Designing a minibinder against very short patch repair endonuclease

The target is bacterial very short patch repair endonuclease: MDIVDKTTRSAMMSGIKHKNTRTEIIIRSGLHKLGFRYQLHRKDLPGKPDLVFPKHHALIFVNGCFWHAHGCHIFKWPSTRVEFWREKIGANKMRDERNIQTCIAIGWKVLVIWECALKGKTRRNLNEVIHTTANWLVYDSQSAEIKGREL

The starting binder is: NEEEFQRLLDRFVKELKDAFDELGDDNEDLESLAEHVELFRLYKKKLFKQLKKRGIDVSEKEFKKEFRKRLKGSDKKELLEKVEEFEELLEENQ

Backbone model:
């Protein structure tokens, strides 16, 4: 009498390796409606950017604020094993920065859209985020970020 | 009902530990821990579905209390504690 049968267990293990986030889906859907076309999840690029726009030489990362240590109001430090979690989260942040710099060095401009811009009390108007992103894609040559509103 | 809850929980812990062995023992980075958390969540969902099917009403709080009792002396105590802690961090940051 198993909690999970073998077929279900195999499906679980296979499915764990990759998930699209809701924030990622919202951003790409909005850009697609504006006529932008993109590639998803290219393995040959550092950090596996969420969206790749070869026409504009542009990469977009849609980052969770906790997962990528954004240091905004959403982020809460753990109450146990504080040194362990600080080390692991810090290492993730360093890896993210390295990946972005490598992408820039090989010719890509990079936009980071933070979760705090899309959810919660600091969220921005979604249409505003989409159009800011679209304008950046077309008119801007420099890397940038979109973060939540100031409290 | 209590004895059946405890028996199902014992099996849940055993199956979860076996699944963690299959997933790998690398728990040194956040991506690996996130995979373990996802597997833990899926197993917990199945456990609660079986409990409900048998008419056993157990709160999340009672589950955590009894689950933590099983971590004492476990060869995977540290990993399971980290997984539970990370799940809580992810819930708090959503």
């Amino acid at each position: 009498m198993d909690i999970v049968d073998k077929t279900t267990r195999s499906a679980m293990m296979s499915g764990i390796k990759h998930k699209n986030t809701r924030t990622e889906i919202i951003i790409r859907s909005g850009l697609h409606k504006l006529g932008f076309r993109y590639q998803l999840h290219r393995k040959d690029l550092p950090g596996k950017p969420d969206l790749v726009f070869p026409k504009h030489h542009a990469l977009i990362f849609v980052n969770g604020c906790f997962w990528h240590a954004h240091g905004c109001h959403i982020f809460k430090w753990p109450s146990t094993r504080v040194e362990f979690w600080r080390e692991k989260i810090g290492a993730n942040k360093m890896r993210d920065e390295r990946n972005i710099q490598t992408c820039i060095a090989i010719g890509w401009k990079v936009l980071v859209i933070w979760e705090c811009a899309l959810k919660g009390k600091t969220r921005r108007n979604l249409n505003e985020v989409i159009h800011t992103t679209a304008n950046w894609l077309v008119y801007d040559s420099q890397s940038a970020e979109i973060k939540g509103r100031e409290l | 009902n209590e004895e059946e809850f405890q028996r199902l929980l014992d099996r849940f812990v055993k199956e979860l530990k076996d699944a963690f062995d299959e997933l790998g023992d690398d728990n040194e980075d956040l991506e690996s821990l996130a995979e373990h958390v996802e597997l833990f969540r899926l197993y917990k969902k199945k456990l609660f579905k079986q409990l409900k099917k048998r008419g056993i009403d157990v709160s999340e709080k009672e589950f955590k209390k009894e689950f933590r009792k099983r971590l004492k002396g476990s060869d995977k105590k540290e990993l399971l504690e980290k997984v539970e802690e990370f799940e809580e961090l992810l819930e708090e940051n959503q």

Every structure and outcome here reflects a computer model's view of the interface, not a laboratory measurement.

Does changing the binder from E to R at position 38 and K to Q at position 82 improve binding? E38 touches target I16 and pairs with K19, while K82 rests on target R81 and F84. Yes, predicted binding improves, and this variant becomes the template for further substitutions. R38 hydrogen-bonds to the backbone of target I16, and Q82 keeps target F84. Removing a positive charge beside target R81 may help, though neither substitution is tested alone.

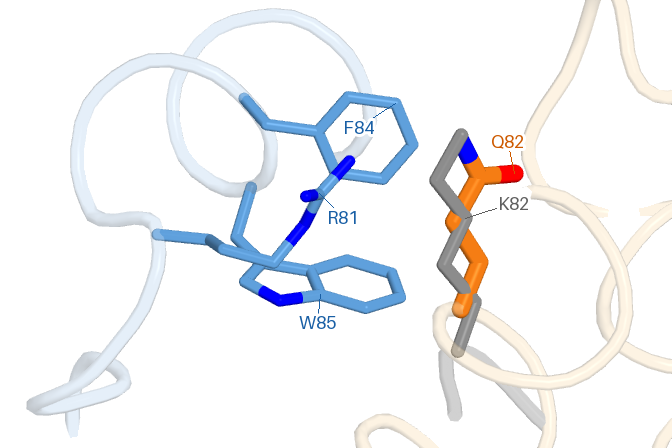
K to Q at position 82, with the old side chain gray, the new one orange, and target R81, F84 and W85 blue. In every panel, a dashed line is a polar contact in that particular model; the text counts only contacts that most of the models share.

Do D to Y at position 29, L to D at position 30 and N to E at position 93 cost us anything? D29 pairs with target R95, L30 lies against target W67, I89 and N92, and N93 contacts target F66 and K76. Yes, predicted binding falls sharply, and the template stays. No reliable bound arrangement emerges, so we can only suspect that a charge suits L30's largely nonpolar surroundings poorly.

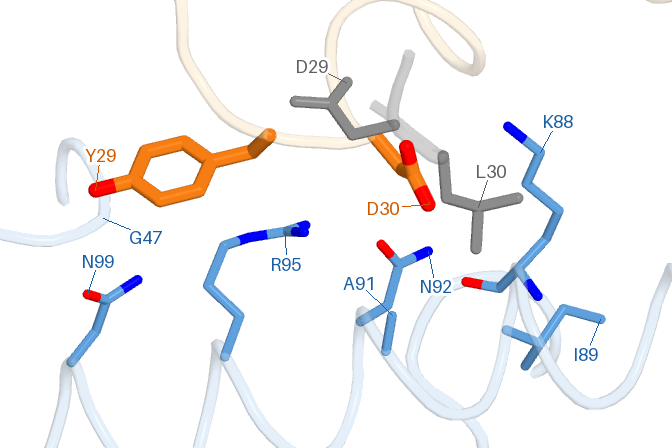
L to D at position 30 and D to Y at position 29, with target K88, I89, N92 and R95.

Can we order E to D at position 85, F to L at position 86 and L to I at position 89 without worrying about binding? E85 pairs with target R81, while F86 and L89 together cover target F66, W67, P78 and W85. Yes, binding is expected to improve, and all three join the template. D85 keeps the salt bridge and hydrogen-bonds to target W85, L86 retains its aromatic neighbours, and I89 reaches target T80. The compact side chains may fit this patch more closely.

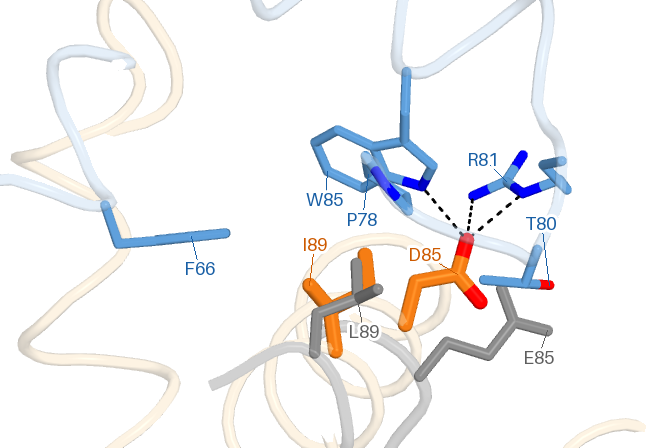
E to D at position 85 and L to I at position 89, with target F66, P78, T80, R81 and W85.

Is a variant with L to S at position 30, E to F at position 31 and R to L at position 54 an improvement? L30 touches target K88, I89 and N92, E31 touches target W67 and hydrogen-bonds to H68, and R54 grazes target M1. No, a large regression is predicted. S30 makes only faint contact, F31 meets target K19 instead, and L54 has no lasting partner. Losing both leucine packing and the hydrogen bond probably loosens this region.

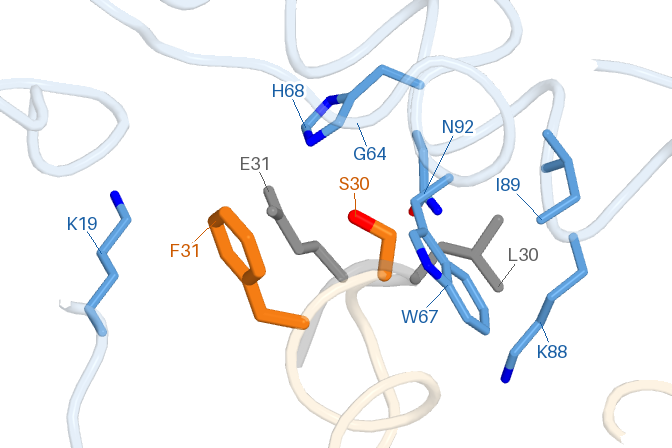
L to S at position 30 and E to F at position 31, with target K19, W67, H68, I89 and N92.

Is there a price for E to L at position 22, Y to T at position 43 and L to A at position 86? E22 and Y43 both bond to target R9, Y43 also covers target I3, V4 and M12, and L86 meets target F66, W67 and W85. Yes, much of the predicted binding is lost. L22 touches only target M13 and T43 only target V4, leaving both bonds broken. A86 keeps its neighbours but presumably fills less space between them.

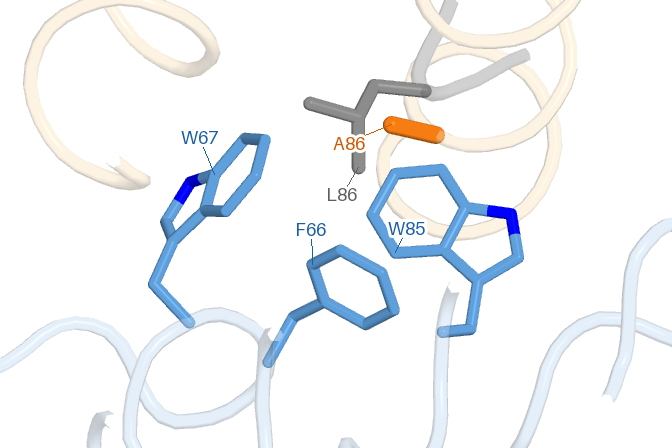
L to A at position 86, with target F66, W67 and W85.

Can we safely order A to E at position 19 and L to E at position 23? A19 brushes target R9 and M13, and L23 lies on target M13, I16 and K17. No, binding is expected to drop steeply. The glutamates form salt bridges with target R9 and K17, but neighbouring binder residues lose contact with target M13 and I16. The charge pairs apparently cannot repay the lost nonpolar packing.

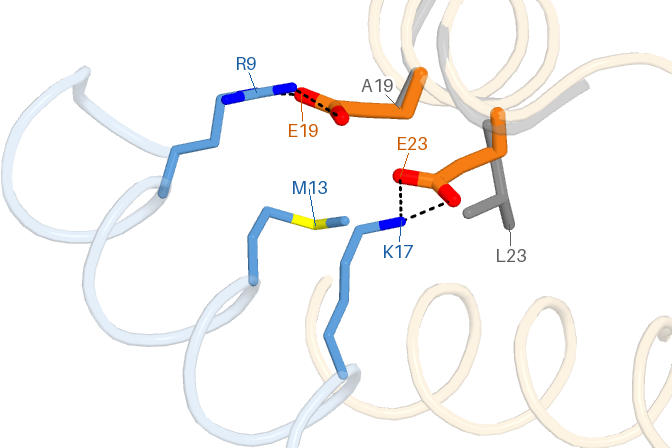
L to E at position 23 and A to E at position 19, with target R9, M13 and K17 and the old binder overlaid on the new pose.

Do A to G at position 34, R to E at position 38 and L to F at position 86 improve binding? A34 touches target W67, R38 has no steady partner in this template, and L86 meets target F66, W67 and W85. No, predicted binding is about the same, so the template stands. G34 hardly reaches target W67, E38 touches target I16, and F86 keeps the same aromatic partners. These positions seem to allow some latitude, unless opposing effects cancel.

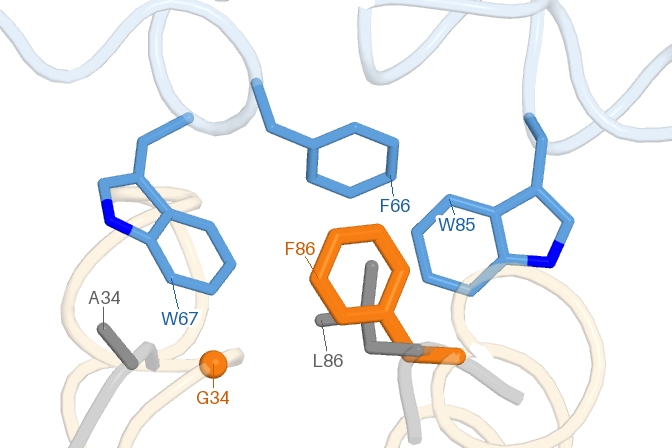
L to F at position 86 and A to G at position 34, with target F66, W67 and W85.

Do E to R at position 22, E to I at position 31 and D to V at position 85 cost any binding? E22 pairs with target R9, E31 bonds to target H68, and D85 bonds to target R81 and W85. Yes, modelled binding weakens. R22 puts a positive charge beside target R9, while I31 and V85 still touch the target but cannot make side-chain hydrogen bonds. Repulsion and lost polar partners may both contribute.

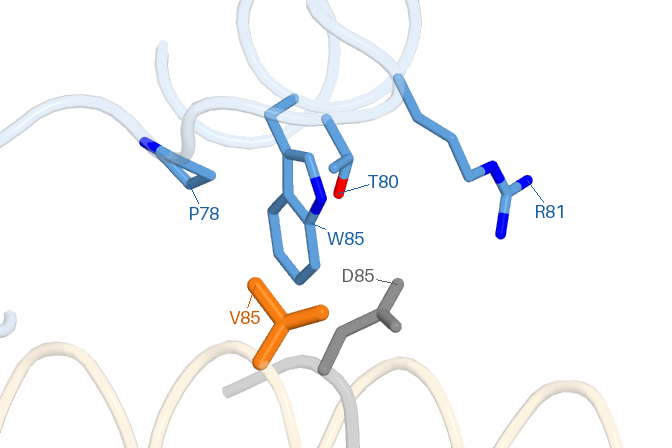
D to V at position 85, with target P78, T80, R81 and W85.

Can we order E to K at position 35 and K to P at position 46 without risking binding? E35 touches target I16, and K46 touches target I3 and V4. No, binding is predicted to drop. Both new residues keep those partners, so their contacts do not explain the result. Proline may strain its helix, and binder D85 loses its bonds to target R81 and W85.

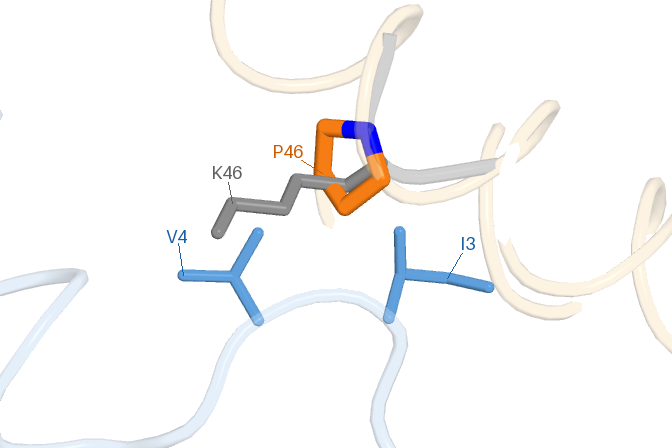
K to P at position 46, with target I3 and V4 and the old binder overlaid on the new pose.

Does combining Q to A at position 50 with R to Y at position 54 bring an improvement? Q50 hydrogen-bonds to the target backbone at D2 and I3, and R54 skims target M1. No, the prediction is a large regression. A50 and Y54 both touch target I3, but the backbone bonds vanish, as does binder Y43's bond to target R9. Glutamine may help hold the target's N-terminal segment in place.

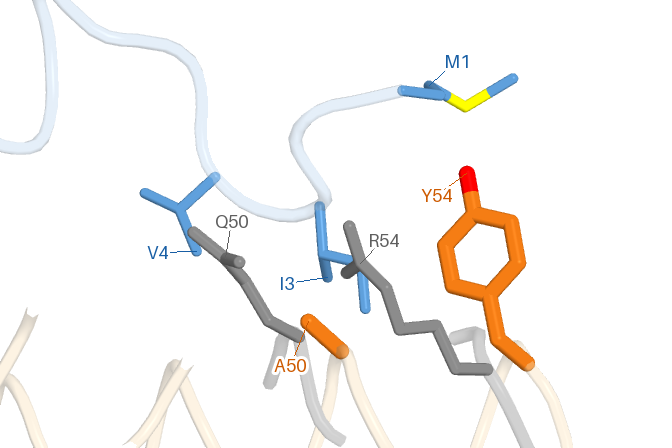
Q to A at position 50 and R to Y at position 54, with target M1, I3 and V4 and the old binder overlaid on the new pose.

Do we give anything up with E to M at position 15, Q to L at position 82 and N to P at position 93? E15 bonds to the target backbone at I3 and V4, close to the like-charged D2. Q82 bonds to target K88, and N93 touches target K76. Yes, computed binding declines. M15 lies along target D2 to V4, L82 meets target R81, F84 and W85, and P93 touches target K119. The lost hydrogen bonds may outweigh the relief from repulsion.

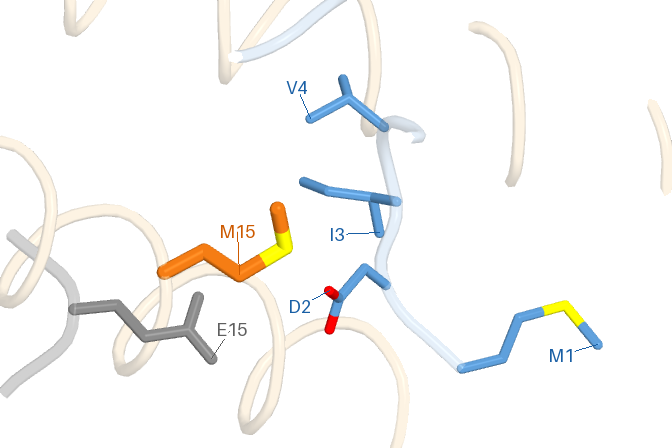
E to M at position 15, with target M1, D2, I3 and V4.

Can we order N to P at position 27, L to F at position 39 and K to W at position 46 without losing binding? N27 grazes target K88, L39 covers target M12, M13 and I16, and K46 touches target I3 and V4. Yes, binding is expected to improve, and this variant becomes the template. P27 brushes target R95, F39 rests on target M13 and I16, and W46 covers target I3 and V4. The rings may fill these nonpolar surfaces better, and new salt bridges from binder E15 and D26 to target R9 and K48 could also help.

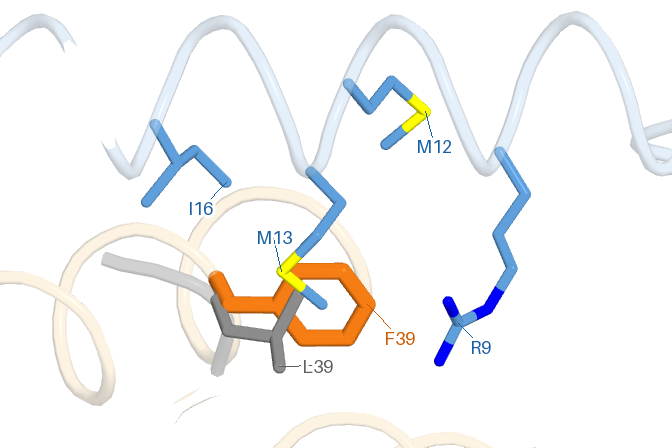
L to F at position 39, with target R9, M12, M13 and I16.

Is binding better with E to D at position 28, F to L at position 39 and E to Q at position 81? The backbone of E28 bonds to target R95, F39 covers target M13 and I16, and E81 skims target R81. No, a regression is predicted. D28 loses steady contact, L39 keeps only target M13, and Q81 remains peripheral. Reduced packing and the loss of the salt bridges from binder E15 and D26 are plausible causes.

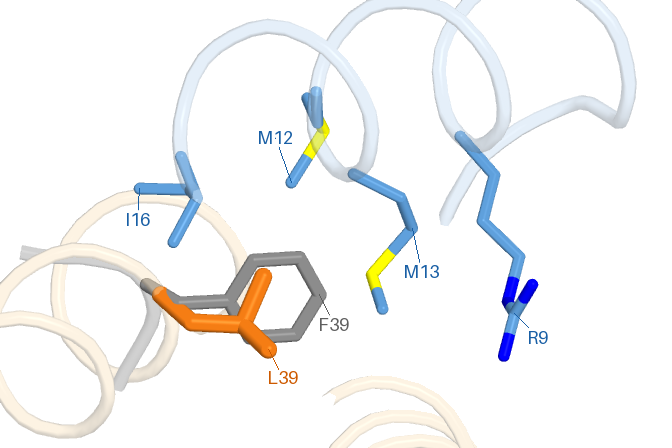
F to L at position 39, with target R9, M12, M13 and I16.

Is there a cost to L to P at position 30, A to G at position 34 and F to L at position 39? L30 sits among target W67, K88, I89 and N92, A34 touches target W67, and F39 covers target M13 and I16. Yes, predicted binding falls. P30 meets only target H68 and N92, G34 scarcely reaches target W67, and L39 loses target I16. Thinner nonpolar packing probably contributes, although G34 also appears in a variant whose predicted binding holds.

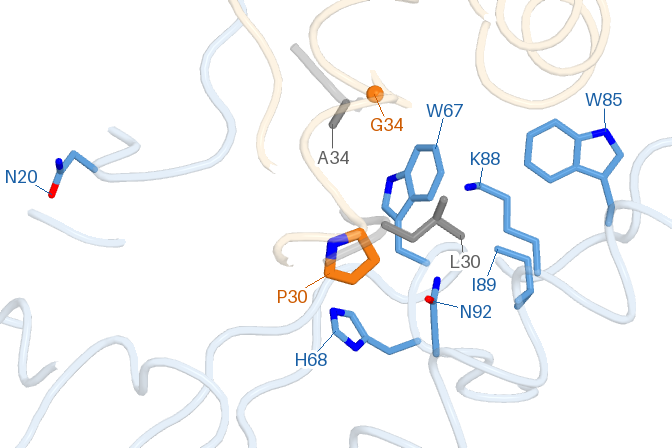
L to P at position 30 and A to G at position 34, with target W67, H68, K88, I89 and N92.

Is it safe to order E to A at position 31, W to F at position 46 and D to E at position 85? E31 bonds to target G64 and H68, W46 covers target I3 and V4, and D85 contacts target T80, R81 and W85. No, binding is expected to drop. A31 has no stable partner, F46 shifts to target V4, T8 and M12, and E85 keeps its polar bonds but loses packing. Any of these could matter, including the missing hydrogen bonds from position 31.

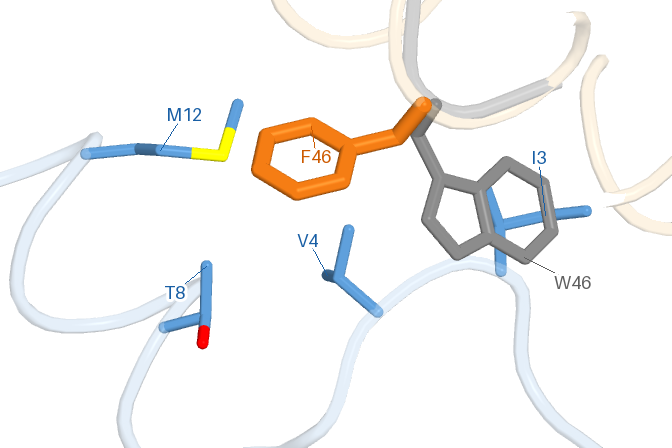
W to F at position 46, with target I3, V4, T8 and M12 and the old binder overlaid on the new pose.

The best design carries P27, R38, F39, W46, Q82, D85, L86 and I89. Its interface is modelled with confidence, and its predicted binding is far better than that of the starting binder.

Its sequence is: NEEEFQRLLDRFVKELKDAFDELGDDPEDLESLAEHVRFFRLYKKWLFKQLKKRGIDVSEKEFKKEFRKRLKGSDKKELLEQVEDLEEILEENQ

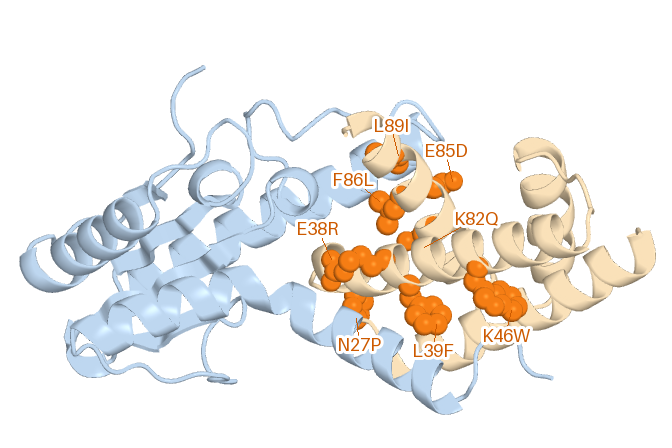
The whole final complex, with the target pale blue, the binder pale orange and the side chains that differ from the start as orange spheres.

Because substitutions always come in groups, the lesson for any one position is an inference. The predictions favor substantial nonpolar side chains on the target's nonpolar patches: binder L30 against target W67 and I89, binder L86 and I89 around target F66 and W85, binder L23 and F39 over target M13, and binder W46 on target I3 and V4. Phenylalanine also seems acceptable at position 86.

Around this packing, they favor matched polar partners: binder E15 and E22 for target R9, with binder Y43 alongside, binder E31 for target G64 and H68, binder Q82 for target K88, and binder D85 for target R81 and W85. They also favor keeping binder Q50. They weigh against acids in place of the leucines at positions 23 and 30, small side chains at 30, 43 and 86, a positive charge beside target R9, proline in the contacting helices, and trading hydrogen bonds for nonpolar contact alone.